Mutating a minibinder against a Chloroflexota nucleotidyl transferase domain protein

The starting design was a 72-residue minibinder with three helices, which laid its third helix across the target with support from the second. The target was a polymerase nucleotidyl transferase domain-containing protein from unclassified Chloroflexota, possibly just one domain of it.

Target sequence: MEAIQAIVDRIAEKFKPDKIILFGSYAYGDPKPWSDVDLLVVMDTPNGNLAQMLAVSRSLSPHPFGLDIIVHPASVVTGAVAHGDFFLKEIVTRGRVLYEKRHGPVGQQS

Starting binder: SREERREALKRIVEELARELYEELRGKMGSLDAALEEVYRRAWAEVSRRGGFEPSVIEWEINKALLFYDRNA

Computed backbone of the complex, before any changes:
Amino acid sequence: MEAIQAIVDRIAEKFKPDKIILFGSYAYGDPKPWSDVDLLVVMDTPNGNLAQMLAVSRSLSPHPFGLDIIVHPASVVTGAVAHGDFFLKEIVTRGRVLYEKRHGPVGQQS
Amino acid sequence: SREERREALKRIVEELARELYEELRGKMGSLDAALEEVYRRAWAEVSRRGGFEPSVIEWEINKALLFYDRNA
């Protein structure tokens, strides 16, 4: 878990996402030494989801374990869950939130 | 079952992404352009087949493209 949290902290520092959620076997399954770590990064994707995912993935190279990343804007996640998307709903309801941005008065006025 | 359907989708996407990437690598002007085109074509083909949730399609394509990005 500490190696996973260290990666999450690096993403949060560089990209300032709204939220990072651990899902899959490491969150609610039976992880094996060869299991990939599955992360949902909730953040704006001004150039599209793929471009943002690649930017995040490339910023973490090299990494010590198998790591799969998917990036979705917050509005997309909220909308998909509201429309009954089982995959994203499972992540939001059963996943482990490892980072969540705080909206406070310090330097974040928009 | 949902698990069987997800495994079927994984196999479809892995094979499709492999074929598309082999066709497009080195031909699009950049790695990013090749990956974007693989993404677009894979998404269109899987959507044409139907029967899969958009979020699962996105997930499987992202995983396949991460593999190619990291091994390019």

At the centre, binder W59 sat against target F23, D38, D68, I69, I70 and F87, and binder L66 lay on target M53, D68 and I69. To one side, binder E53, S55 and V56 met the target stretch from D85 to L88. To the other, the binder covered target L50 and L54, while its D32 and D69 formed salt bridges with target R58. All structures and binding effects here were computed and would need confirming by experiment.

Each trial mutated the best binder so far, called the baseline, and was compared with it.

1. E53Q changed a loop glutamate that lay on target F86, near the like charge of target D85, and V56L enlarged a helix 3 residue touching target F87. With both, the binder was predicted to bind more tightly, and this became the baseline. Q53 rested on target D85 and F86, and L56 kept the F87 contact. Fuller coverage of that ring or reduced charge repulsion may have helped, but the trial could not separate them.

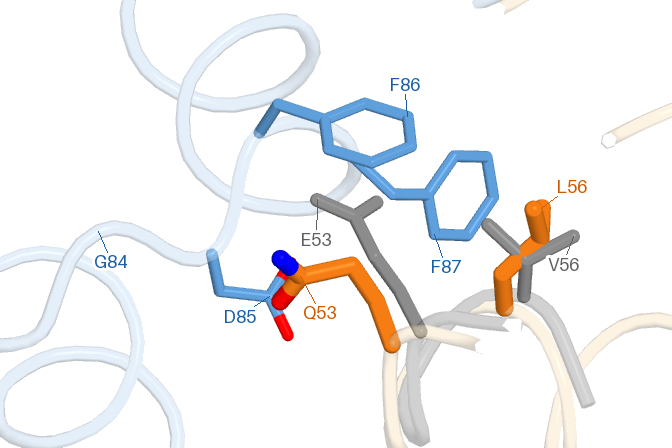
E53Q and V56L, with old side chains in gray, new ones in orange, and target G84, D85, F86 and F87 in blue. These views use one predicted model apiece and draw its polar contacts as dashes; the discussion ignores those that don't recur across predictions.

2. E58Q removed the charge from a helix 3 residue that hydrogen bonded to target N49 and leaned on target I70 and H72. Predicted affinity went down, and the mutation was dropped. Q58 retained only the I70 contact. Although binder Q53 gained hydrogen bonds to the target backbone, these apparently did not make up for losing the carboxylate's bond to N49.

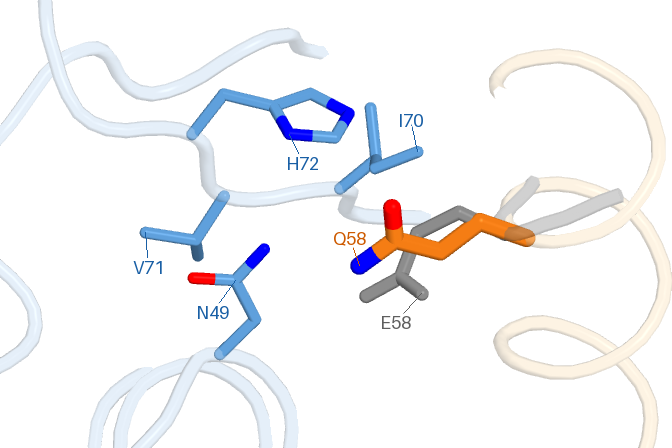
E58Q beside target N49, I70, V71 and H72.

3. W43F shrank an aromatic residue in helix 2 that had no lasting contact with the target. The variant gained predicted affinity and became the baseline. F43 also stayed off the target, but binder Q53 picked up hydrogen bonds to the backbone of target G84 and F86, while binder E58 came away from target H72. The effect was presumably indirect, perhaps through the binder's own packing.

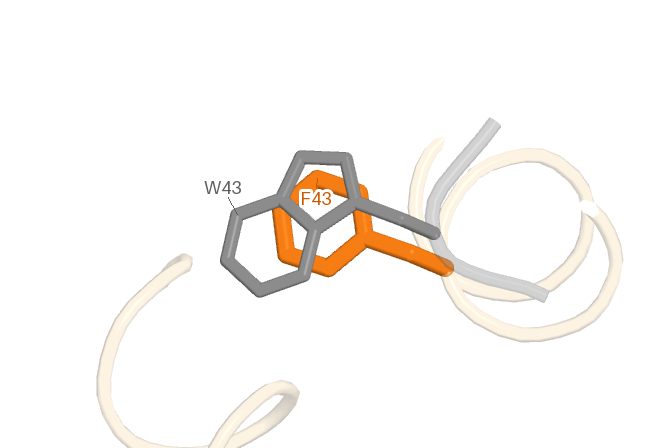
W43F, with no target residue near enough to draw.

4. K63R and L65P changed two helix 3 residues that touched target D68 and L50, respectively. With these, the binder appeared to bind far less tightly in the prediction, so neither was kept. It could not be placed reliably on the target, leaving no contacts to interpret. Proline lacks the backbone hydrogen that a helix uses for bonding and may have distorted this turn, though K63R could have contributed.

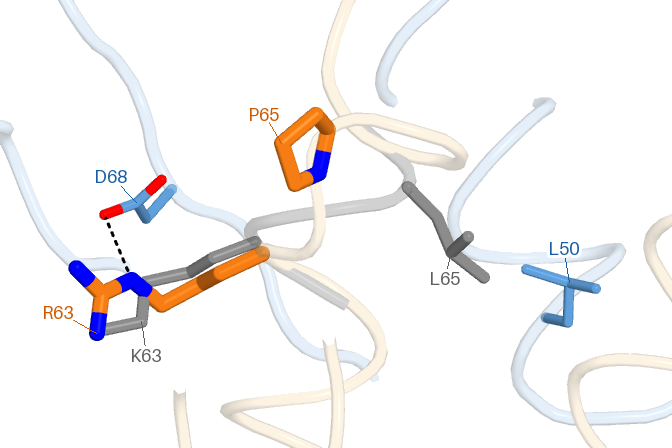
K63R and L65P with target L50 and D68.

5. L31Y altered a helix 2 residue that grazed target R58, and D69E lengthened the helix 3 acid that paired with that arginine and lay on target L54. Predicted affinity went down sharply, and the baseline stood. Both new residues made the same contacts as the old ones, so the contacts did not explain the loss.

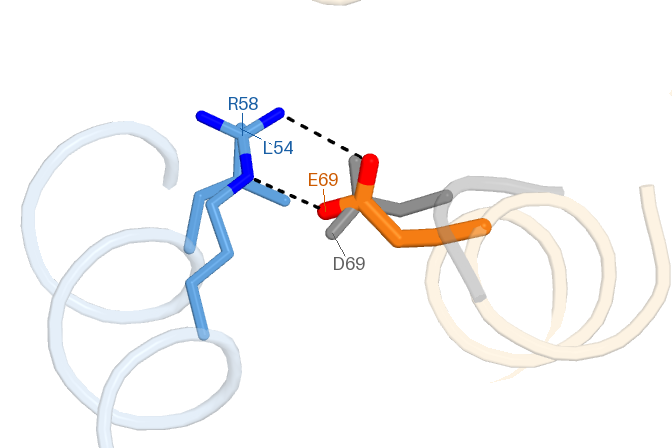
D69E next to target L54 and R58.

6. D32L replaced the helix 2 partner of target R58, and Q53R replaced the glutamine bonded to the backbone of target G84 and F86. The variant lost a great deal of predicted affinity and was discarded. L32 touched target A51 instead, and R53 only brushed G84. Binder L35 and Y39 lost their hold on target L54 and L50, and a salt bridge from binder R6 to target E90 disappeared. Removing polar anchors on both sides probably loosened the wider interface.

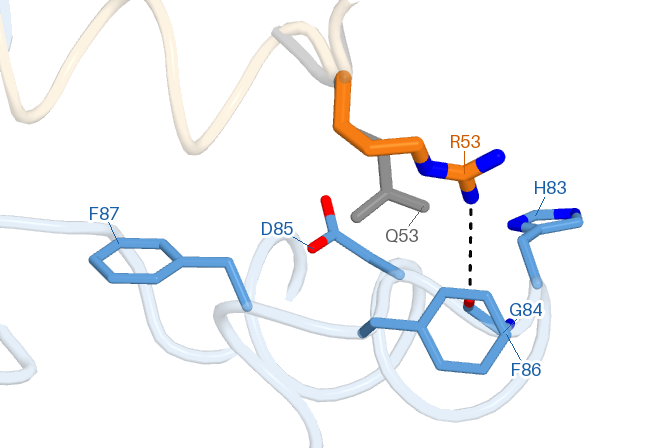
Q53R alongside target H83 through F87.

7. L31M changed the leucine at the fringe of target R58, and E58F put a ring in place of the acid that bonded to target N49 and touched target I70. With this pair, modelled binding was much weaker, and neither was retained. M31 remained marginal, while F58 lay against target N49, I70 and H72 without the hydrogen bond. Binder Y39 left target L50 and binder W59 left target I69, suggesting that the ring disturbed the surrounding fit.

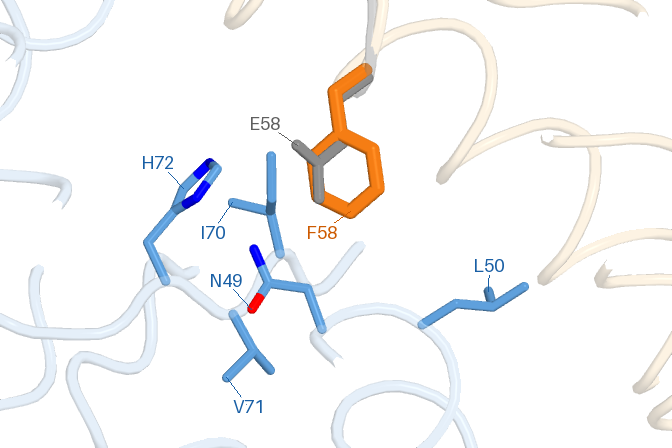
E58F among target N49, L50, I70, V71 and H72.

8. Y39F removed the hydroxyl from a helix 2 residue on target L50, and Q53E restored the original acid where glutamine had bonded to target G84 and F86. Predicted affinity stayed about the same, so the baseline was unchanged. F39 still covered L50. E53 again sat near the charge of target D85, but bonded to the backbone of target F87. That bond, or Y39F, may have offset any repulsion.

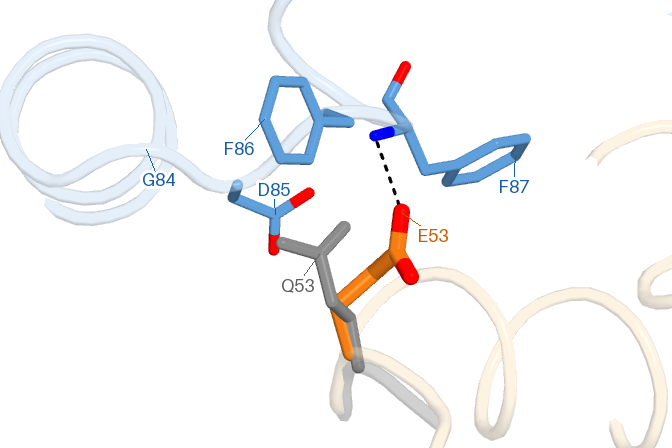
Q53E facing target G84, D85, F86 and F87.

9. R2V changed a helix 1 residue in faint contact with target F86. R70Q shortened a helix 3 arginine that lay on target H63 and hydrogen bonded to target S57 and the L67 backbone. The variant lost predicted affinity and was set aside. V2 had no stable contact, and Q70 bonded to H63 but gave up S57 and L67. Arginine's reach and multiple hydrogen bond donors likely suited this site better.

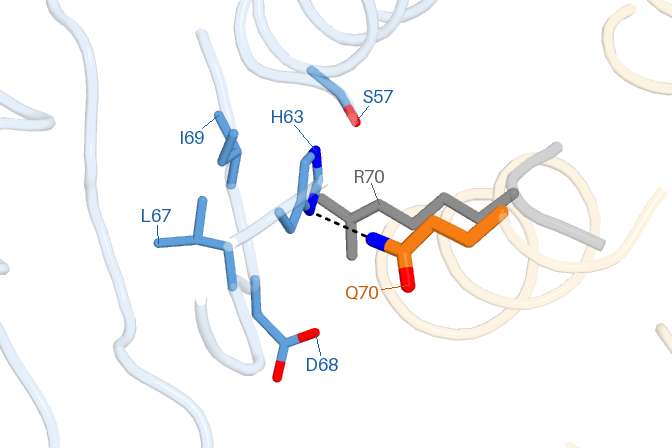
R70Q near target S57, H63 and L67.

10. W59D put a small acid in place of the central tryptophan, which spanned target F23, D38, D68, I69, I70 and F87. With it, the binder was predicted to bind far less tightly, and W59 stayed. D59 touched target I70, H72 and F87 and hydrogen bonded to H72, but the tryptophan's other contacts were gone. One new bond probably could not replace a broad ring, especially with target acids nearby.

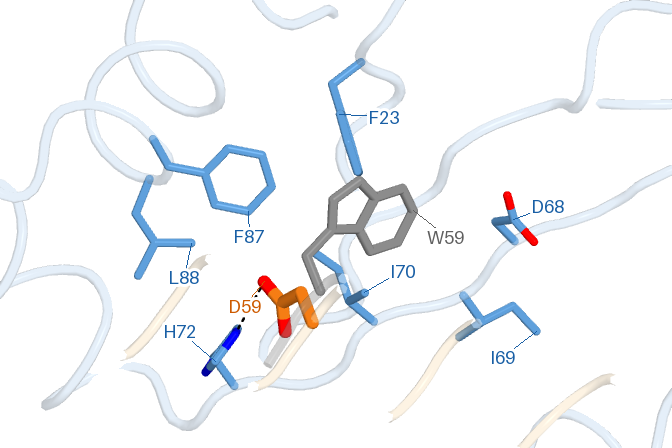
W59D with target F23, D68, I69, I70, H72 and F87.

11. E7R in helix 1 and A64P in helix 3 changed residues with no persistent target contact. Predicted affinity went up, and both joined the baseline. Neither new residue engaged the target, but binder E58 gained a hydrogen bond to target H72. A small shift in helix shape or the change in charge might have been responsible. Proline within a helix is usually costly, and this pair did not show that it helped by itself.

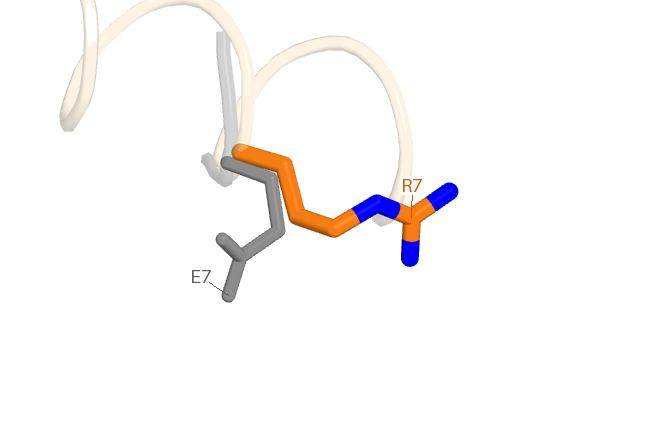
E7R, with no target residue within drawing distance.

12. D32E lengthened an acid paired with target R58, and R70K replaced the arginine bonded to target S57, H63 and L67. The variant lost computed affinity and was not carried forward. E32 kept the salt bridge, whereas K70 merely skimmed H63. Together with trial 9, this suggested that binder position 70 needed arginine's hydrogen bonding as well as any benefit from its charge.

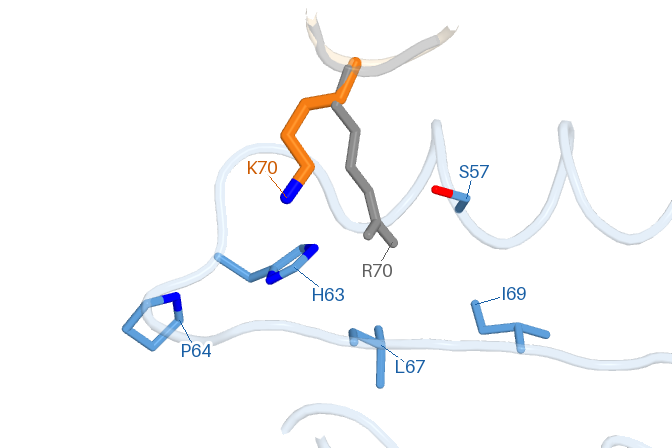
R70K beside target S57, H63, P64 and L67.

13. L66W enlarged the helix 3 leucine seated on target M53, D68 and I69. With tryptophan there, predicted binding was much weaker, so leucine remained. W66 kept M53 but traded the others for target S57, H63 and L67, and binder R70 lost its bond to the L67 backbone. The ring seemed too large for the leucine's site and likely crowded the arginine.

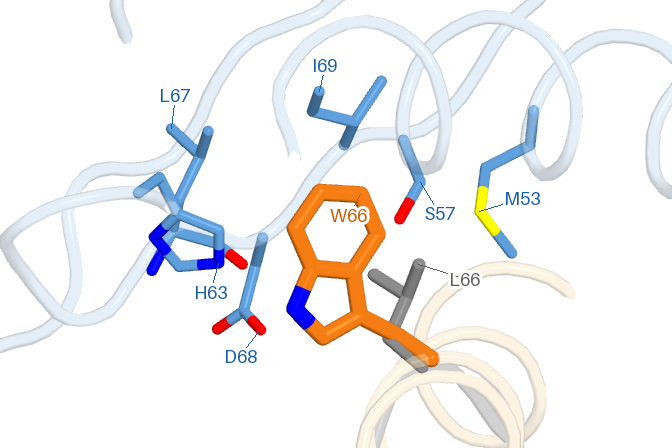
L66W among target M53, S57, H63, L67, D68 and I69.

14. E58Y replaced the acid bonded to target N49 and H72, and D69L replaced one paired with target R58. Predicted affinity fell steeply, and the baseline held. No dependable binding arrangement emerged. Losing polar anchors near both ends of helix 3 was a plausible cause, but there were no contacts to check it against.

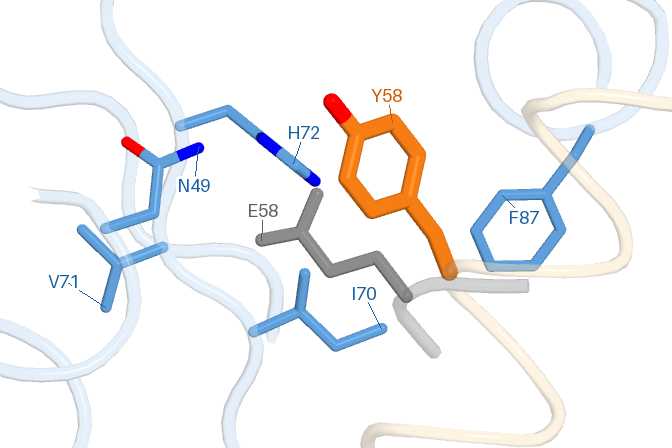
E58Y with target N49, I70, H72 and F87.

15. E36I changed a helix 2 residue lying on target L50, and S55Y enlarged a helix 3 serine that bonded to target D85 and touched target L88. The variant suffered a large loss of predicted affinity and was dropped. I36 only grazed target A51, Y55 lay on target D85 and F87 without the hydrogen bond, and binder E58 lost its bond to target N49. Either less coverage of L50 or the tyrosine's bulk could have accounted for this.

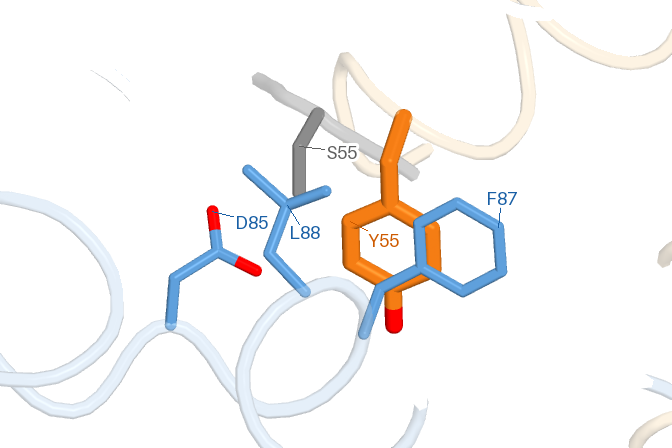
S55Y against target D85, F87 and L88.

16. Q53E again replaced the glutamine bonded to target G84 and F86. N62H changed a helix 3 asparagine that touched target M53 and bonded to the target I69 backbone. With both, the binder was expected to bind less tightly, and neither was adopted. E53 behaved as in trial 8, while H62 touched target N49, L50 and M53 without the backbone bond. Binder Y39, E58 and L66 also lost contacts. Since Q53E had been tolerated alongside Y39F, the histidine was the likelier cause.

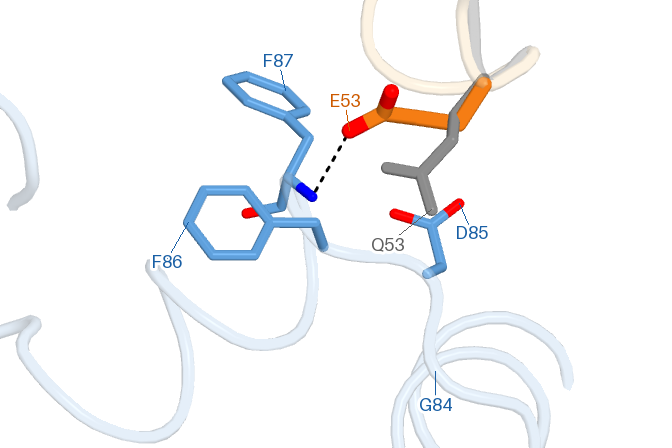
Q53E next to target G84 through F87.

The best design was the baseline from trial 11, carrying E7R, W43F, E53Q, V56L and A64P. It was predicted to bind far better than the start, with a confidently modelled interface.

Final binder: SREERRRALKRIVEELARELYEELRGKMGSLDAALEEVYRRAFAEVSRRGGFQPSLIEWEINKPLLFYDRNA

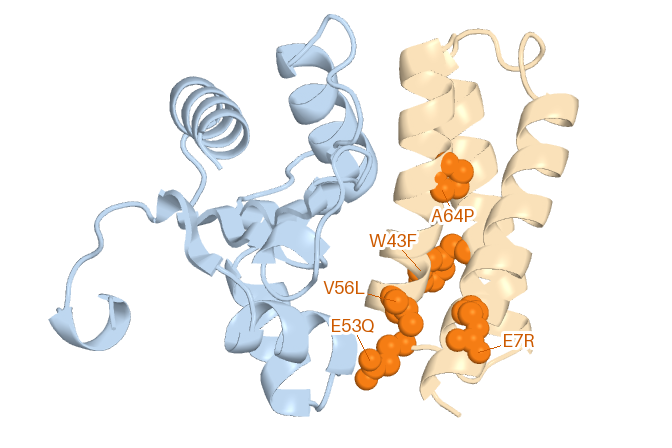
The final complex, with the target in pale blue, the binder in pale orange and the changed side chains as orange spheres.

For this target, the predictions favored a closely fitted hydrophobic centre on helix 3: a broad aromatic at binder position 59, a leucine-sized residue at 66 and an aliphatic one at 56 against target F87. Binder L35, E36, Y39 and L65 extended the coverage over target L50 and L54, and binder R2 and R6 reached target F86.

Around that centre, they favored specific polar groups on the binder. These were glutamate at 58 for target N49 and H72, a small serine at 55 for target D85, asparagine at 62 for the target I69 backbone, aspartates at 32 and 69 for target R58, and arginine at 70 for target S57, H63 and L67. Position 53 suited a side chain able to bond to the target backbone near F86.

They disfavored a small acid at 59, extra bulk at 66 and a neutral amide at 58. Variants with rings at 55, 58 or 62, proline at 65, or replacements at 32, 69 or 70 also fared worse, though each carried a second mutation. Two of the predicted gains came from changing residues with no steady target contact, so positions outside the interface also deserved attention.